User: What chemical problem does this site on the DUF6908 domain-containing protein pose?

Target: MANIYSRIYKKLEGLGVMDVTESVHLKSQGFMDLVIERLQENHYSLTHYFEQNGDLCPDPDMTIKIVPEMKIAEALTYQDQFCYRVVYPDLEHVNIKAKKELNAFLDQWLSNLKEQGFTWYKVPR

Starting binder: SYYEDKRKTEEAAEMVRRAANDPGTTNIQIYALSDRILEVFKGAKDQDLKDTLVELYVIALNLIQ

Here is the predicted structure of the unmutated complex.
């Protein structure tokens, strides 16, 4: 896997993201909870959140598009309590800086999640 | 057939090359090209052709500006 989009897909697959039909809430000791949600066909969100004054605050929330036939994935949006970033604001435009930075961030974040023990899918014996 | 799939793959490669070299290519045209590449991929059975089609799709993704 030489390209970043194939690398992201493989990491998503290793976490069991594609097996989520609605949502799952994952816990790992010492880390914020992780929520994986299927938004629509081939679209998912990954959210770390914390509670502040009774409100859930994302830190962060990312949405992701996959192309399962080709086993590739890419970041679409990023949100935390300070900012919101979109890679494709419309059909004619792309935020090139966001595209580069958010895919790089997603790629690293997925590695961190794996190291932190976030997986709901277990390999059959 | 393999030869039909190979012809479609070579045609897709030429379209990607033209898009990469033509500053007038719009993002909407690149999305249409990406959809066509995926369509050819779904019909292809040969793994080398499928690998080529993935490479073409990624190139097209990176042409969107």
């Amino acid at each position: 896997m030489a390209n970043i989009y194939s690398r992201i897909y493989k990491k998503l697959e290793g976490l069991g993201v594609m097996d989520v039909t609605e949502s799952v809430h994952l816990k790992s000791q010492g880390f914020m909870d992780l929520v994986i949600e299927r938004l629509q066909e081939n679209h998912y969100s990954l959210t770390h959140y914390f509670e502040q004054n009774g409100d859930l605050c994302p830190d962060p929330d990312m949405t992701i598009k996959i192309v399962p036939e080709m086993k590739i994935a890419e970041a679409l949006t990023y949100q935390d309590q300070f900012c919101y970033r979109v890679v494709y604001p419309d059909l004619e435009h792309v935020n090139i800086k966001a595209k580069k930075e958010l895919n790089a961030f997603l790629d690293q974040w997925l590695s961190n999640l794996k190291e932190q023990g976030f997986t709901w899918y277990k390999v059959p014996r | 057939s393999y030869y039909e799939d190979k012809r479609k793959t070579e045609e897709a490669a030429e379209m990607v090359r033209r898009a990469a070299n033509d500053p007038g290519t719009t993002n909407i045209q690149i999305y249409a090209l990406s959809d066509r590449i995926l369509e050819v991929f779904k019909g292809a059975k040969d793994q080398d052709l499928k690998d080529t089609l993935v490479e073409l799709y990624v190139i097209a993704l990176n042409l969107i500006q």

Advisor: A 65-residue helical minibinder must cover exposed hydrophobic groups, including the target's Met70, Leu91 and Val94, while accommodating nearby charges such as Glu69, Glu92 and Lys99. All structures and outcomes here are computed, not measured. Each candidate changes the binder and is compared with the incumbent, the best design so far.

User: What does Tyr57His do?

Advisor: It is predicted to be strongly deleterious. Tyr57, on helix 3, rests against target Val67, Met70 and Ile72. The smaller, more polar histidine may cover them poorly, and no reliable pose emerges.

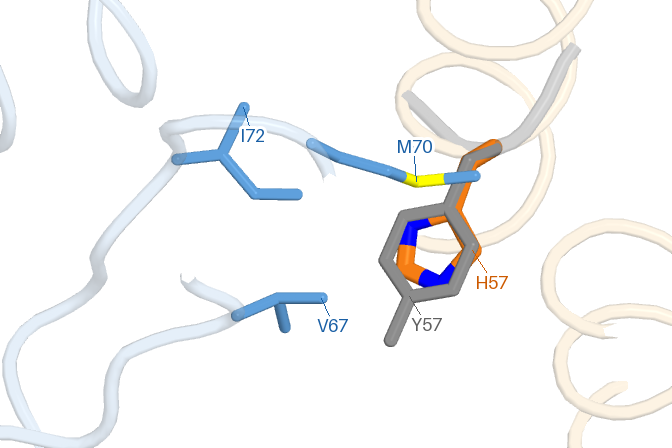
Tyr57His near Val67, Met70 and Ile72, with the old side chain gray, the new one orange and target residues blue. Throughout, dashed lines are the polar contacts of just the one model drawn; some don't hold up in repeat predictions, and the text doesn't count them.

User: And Leu38Ala+Leu53Arg?

Advisor: The pair ranks far lower, with no dependable placement. Leu38, on helix 2, covers target Val67 and Met70, while Leu53 only grazes Met70. Lost hydrophobic bulk or added charge could be responsible.

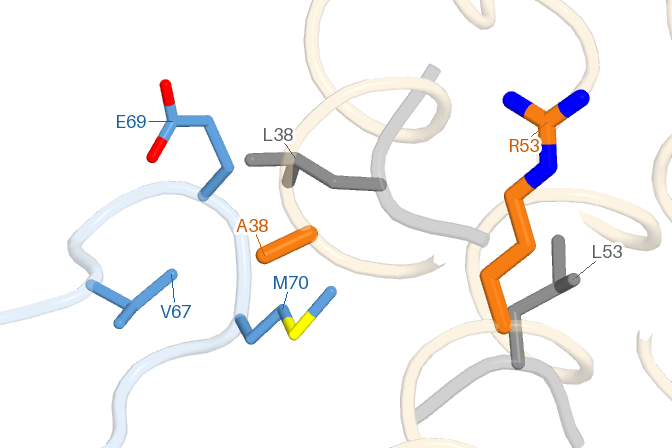
Leu38Ala+Leu53Arg near target Val67, Glu69 and Met70.

User: How does Leu61Gln fare?

Advisor: It is expected to hurt badly. Leu61, on helix 3, lies against target Tyr5, and its backbone hydrogen-bonds to target Lys99. Glutamine leaves the pose uncertain, suggesting that a nonpolar side chain matters here.

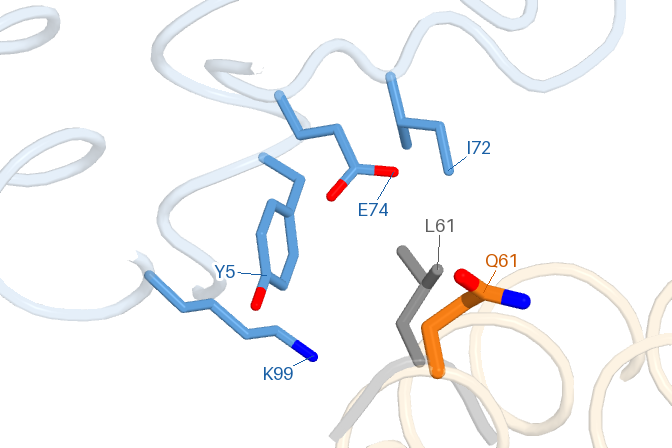
Leu61Gln, overlaid on the earlier pose, near target Tyr5, Ile72, Glu74 and Lys99.

User: What about Tyr31Arg+Tyr57His?

Advisor: This candidate ranks higher and becomes the incumbent. Arg31, on helix 2, keeps tyrosine's contact with target Leu91 and adds a hydrogen bond to its backbone. His57 retains only target Met70. Since Tyr57His alone ranks far lower, arginine makes the difference in that background, perhaps by anchoring the loop.

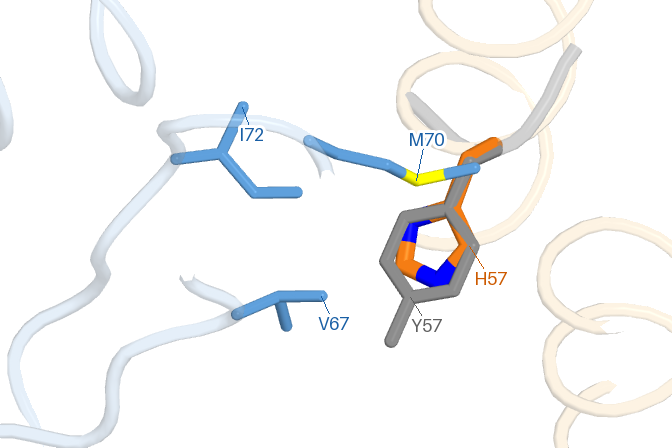
Tyr57His near target Val67, Met70 and Ile72.

User: Leu61Gln+Gln65Trp?

Advisor: Together they are predicted to be highly deleterious. No trustworthy pose remains to show Leu61's contacts or those of the terminal Gln65 with target Ile96. Leu61Gln hurts the starting design by itself, so tryptophan's share is unclear.

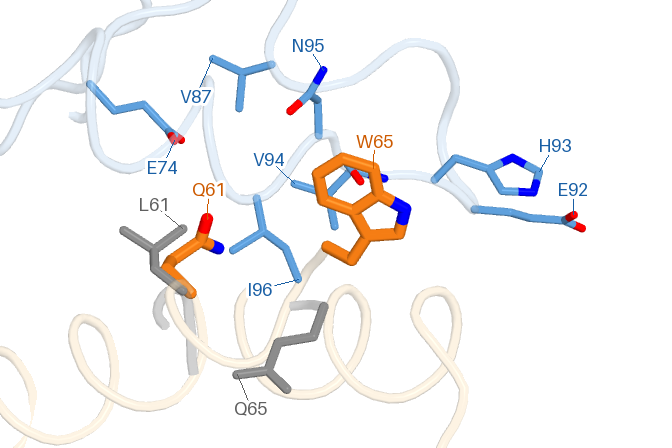
Leu61Gln+Gln65Trp, overlaid on the earlier pose, near target Glu74, Val94 and Ile96.

User: How about Asn27Arg+Ile64Trp?

Advisor: It ranks much lower. Asn27, on helix 2, hydrogen-bonds to the backbone of target Glu92, and Ile64, in the tail, touches target Val94 and bonds through its backbone to Lys99. Either larger replacement might crowd the loop, but the pose is too uncertain to tell.

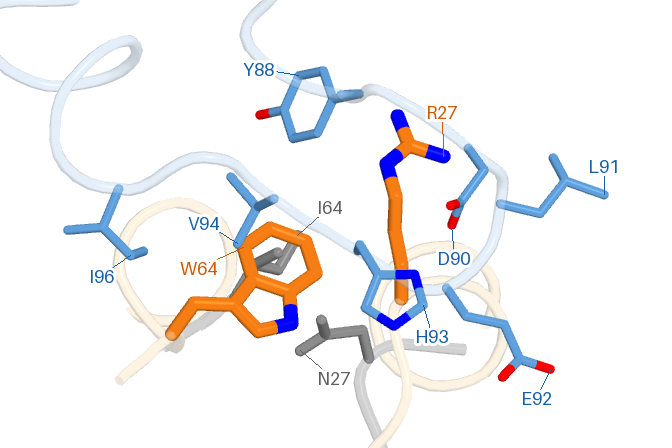
Asn27Arg+Ile64Trp near target Tyr88, Leu91, Glu92 and Val94.

User: What happens with Ile37Thr?

Advisor: It is predicted to be beneficial and is carried forward. Both side chains, on helix 2, merely brush target Met70. Elsewhere, Arg31 gains target Tyr88 and His57 gains target Ile72, so the smaller residue may let the helices settle differently.

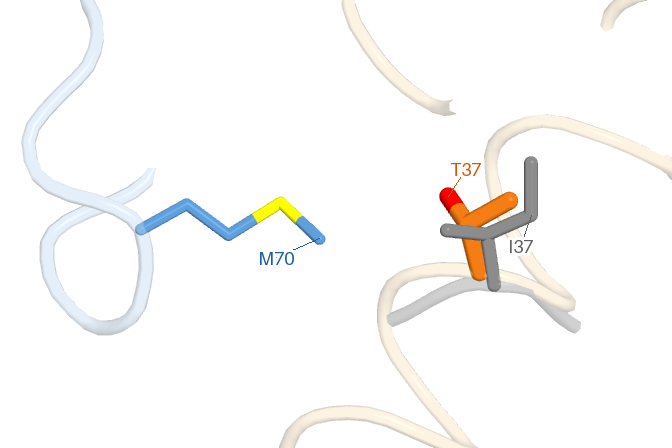
Ile37Thr near target Met70.

User: And Ser34Met+Asp48Gly?

Advisor: The pair is expected to help, giving a new incumbent. Neither position, on helices 2 and 3 respectively, touches the target steadily before or after. Ile28 gains target Leu91, Leu61 gains target Glu74, and Ile64 recovers its backbone bond to target Lys99, while Arg31 loses Tyr88. The effect seems indirect, and neither change can be credited alone.

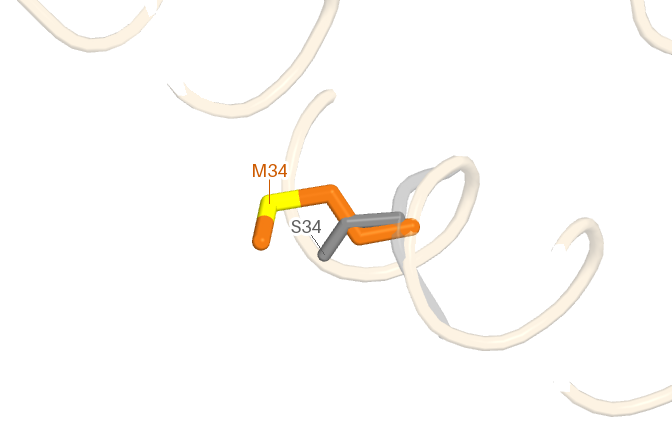
Ser34Met, with no target residue close enough to draw.

User: What of Ile64Trp+Gln65Trp?

Advisor: This candidate ranks far lower. Trp64 spreads beyond Val94 onto target Tyr88, Leu91 and His93, but loses the Lys99 bond, and Trp65 hardly reaches target Ile96. Ile28 and His57 also lose target Leu91 and Ile72, respectively. The bulky tail may shift the whole binder.

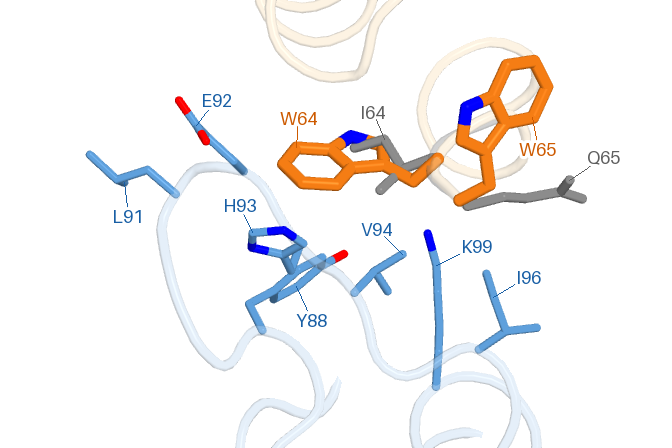
Ile64Trp+Gln65Trp near target Tyr88, Leu91, His93, Val94 and Ile96.

User: Leu38Phe?

Advisor: The prediction is neutral, so leucine stays. Phenylalanine covers the same target Val67, Glu69 and Met70. The ring seems tolerated, although Lys42 loses its salt bridge to Glu69 and His57 leaves target Ile72.

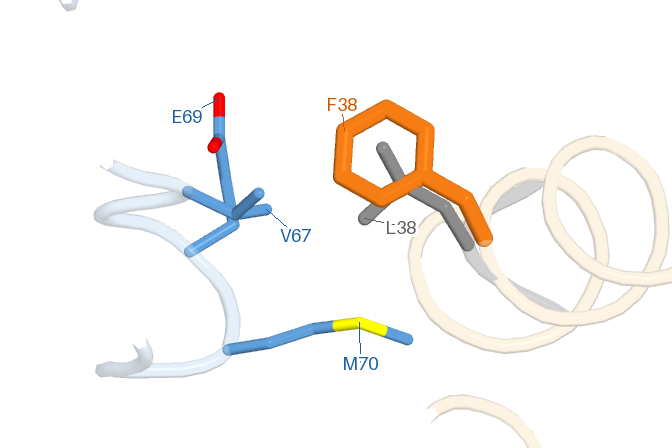
Leu38Phe near target Val67, Glu69 and Met70.

User: How does Thr37Phe+Leu61Phe compare?

Advisor: It is expected to hurt considerably. Phe37 still only skims target Met70. Phe61 keeps target Tyr5 and Glu74 and adds packing with Tyr88 and Lys99, but Ile28 and Arg31 lose their packing on target Leu91, and His57 on Ile72. Either ring might wedge the surfaces apart.

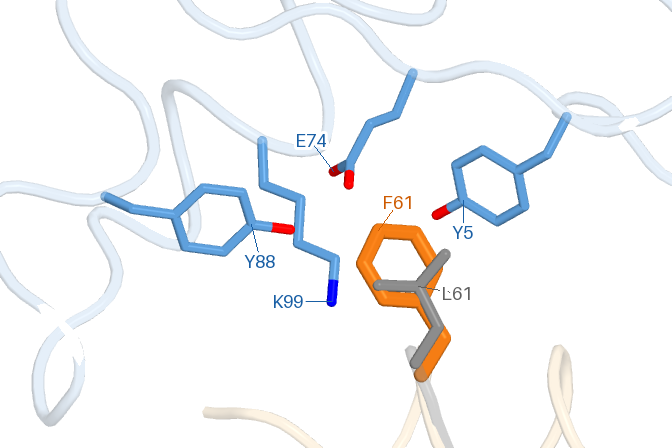
Leu61Phe near target Tyr5, Glu74, Tyr88 and Lys99.

User: What about Ala12Leu+Asn27Met?

Advisor: It ranks about level, and the incumbent stands. Position 12, on helix 1, has no steady target contact either way. Met27 trades the Glu92 hydrogen bond for broader packing across target Tyr88, Leu91, Glu92 and His93. Ile28 and Arg31 lose Leu91, and Arg31 nears the like charge of target Lys65, so gains and losses may cancel.

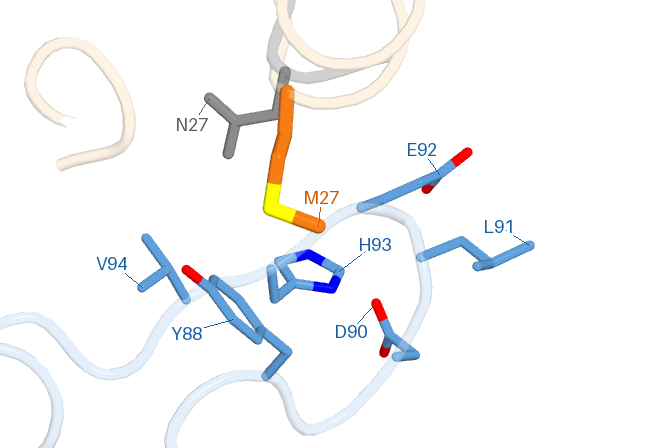
Asn27Met near target Tyr88, Leu91, Glu92 and His93.

User: And Lys42Asn+Gln65Asn?

Advisor: These changes are predicted to be neutral and are not kept. Asn42, on helix 2, gives up the salt bridge to target Glu69, while Asn65 still meets target Ile96 and Val58 gains target Ile72. The bridge appears dispensable, perhaps because water competes for exposed charges.

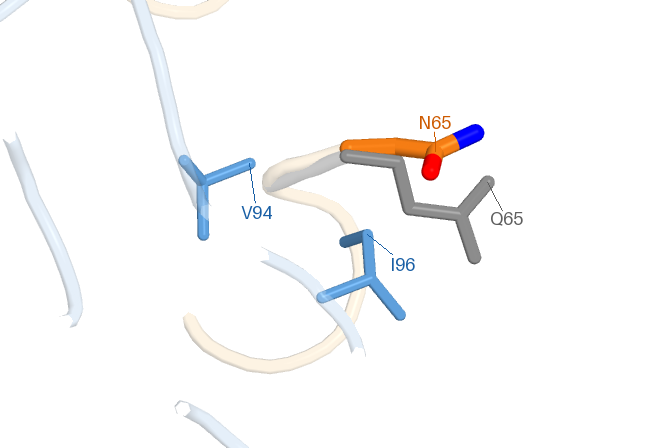
Gln65Asn near target Val94 and Ile96.

User: What does Ile28Val+Val58Pro do?

Advisor: It ranks much lower. Val28 loses target Leu91, though it keeps Glu92 and gains a backbone hydrogen bond there. Pro58 keeps target Asn3 but loses Tyr5. Proline lacks an amide hydrogen and may distort helix 3, though the effects are not separated.

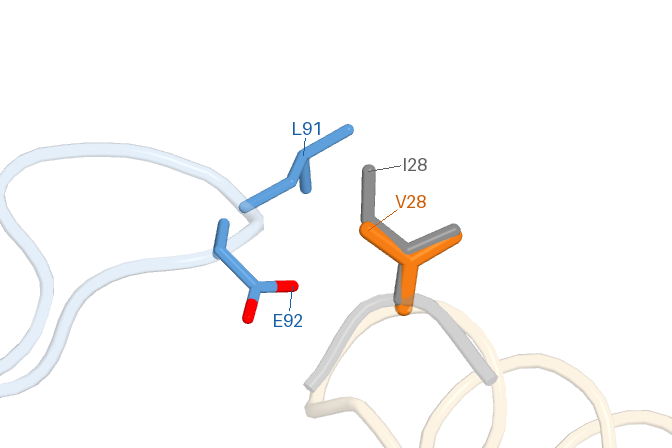
Ile28Val near target Leu91 and Glu92.

User: Asn27Asp+Ile64Val?

Advisor: A strongly deleterious effect is predicted. Asp27 bonds to the backbone of target Val94 instead of Glu92, while Val64 loses Val94 and the Lys99 bond, scarcely reaching target Ile96. Ile28 also loses target Leu91. Added negative charge near an acidic loop, or the shorter side chain, could explain the rearrangement.

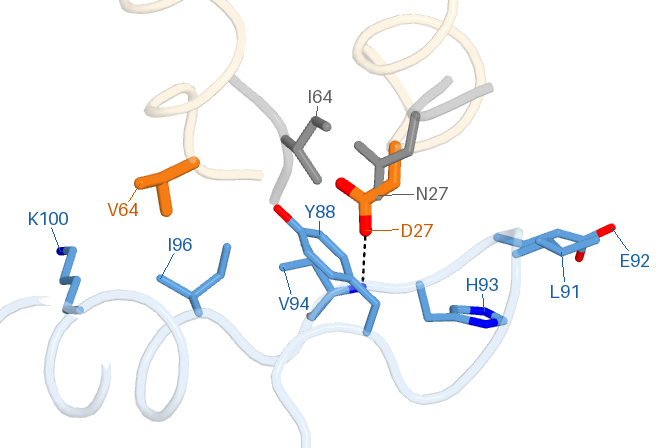
Asn27Asp+Ile64Val near target Glu92, His93, Val94 and Ile96.

User: How does Ile28Leu fare?

Advisor: It is expected to make little difference, so isoleucine remains. Both isomers sit against target Leu91 and Glu92, suggesting that branching matters little at this size.

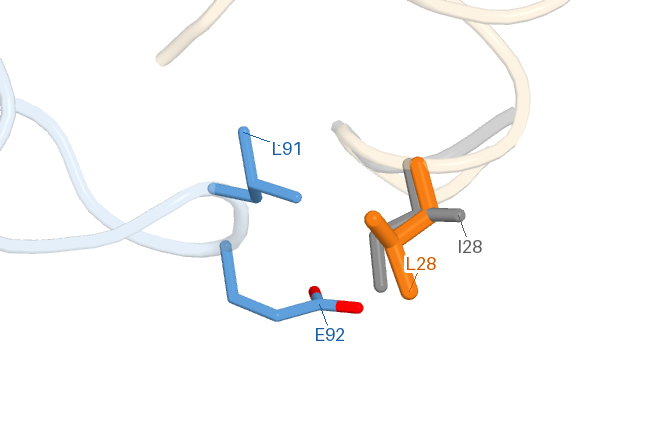
Ile28Leu near target Leu91 and Glu92.

User: And His57Met+Leu61Lys?

Advisor: The pair is expected to hurt substantially. Met57 keeps target Met70 but loses Ile72. Lys61 retains target Tyr5 and the Lys99 bond and forms a salt bridge with target Glu74. That may not repay the cost of partly burying a charge, though methionine could also contribute.

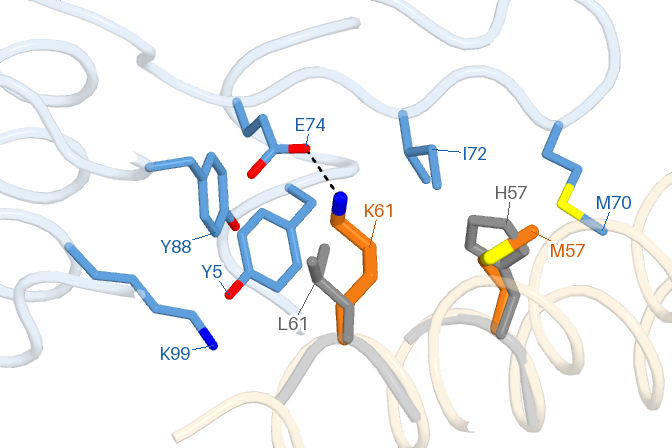
His57Met+Leu61Lys near target Tyr5, Met70, Ile72 and Glu74.

User: Which design is best overall?

Advisor: The incumbent with Tyr31Arg+Ser34Met+Ile37Thr+Asp48Gly+Tyr57His ranks far higher than the start, and its predicted interface is confident.

Final binder: SYYEDKRKTEEAAEMVRRAANDPGTTNIQIRALMDRTLEVFKGAKDQGLKDTLVELHVIALNLIQ

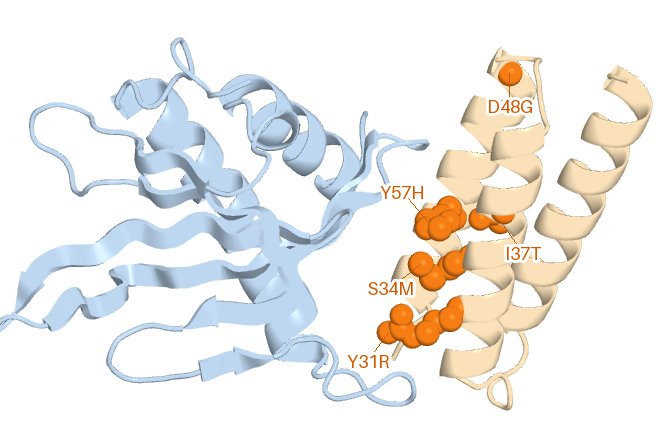
The final complex, with the target pale blue, the binder pale orange and changed side chains as orange spheres.

User: What does this target want from a binder?

Advisor: The predictions favor hydrophobic cover around target Met70 from the binder's Leu38, Phe41 and Val54, with phenylalanine also tolerated at 38. His57 fits there when accompanied by Arg31, which hydrogen-bonds to the backbone of target Leu91. That loop also suits isoleucine or leucine at 28 and asparagine at 27, where methionine appears tolerable.

Target Tyr5 is met by the binder's Val58, Leu61 and hydrogen-bonding Asn62, while Ile64 and Gln65 cover target Val94 and Ile96. Every candidate replacing Leu61 or Ile64 ranks far lower, although most carry another change, so these medium aliphatic side chains look worth keeping. Off the main contacts, Thr37 and the pair Met34 and Gly48 are favored.

The predictions disfavor candidates with tryptophan in the tail, proline at 58, aspartate at 27, or alanine at 38 with arginine at 53. Extra contacts or salt bridges offer no assured gain, especially when contacts with target Leu91 or Ile72 are lost.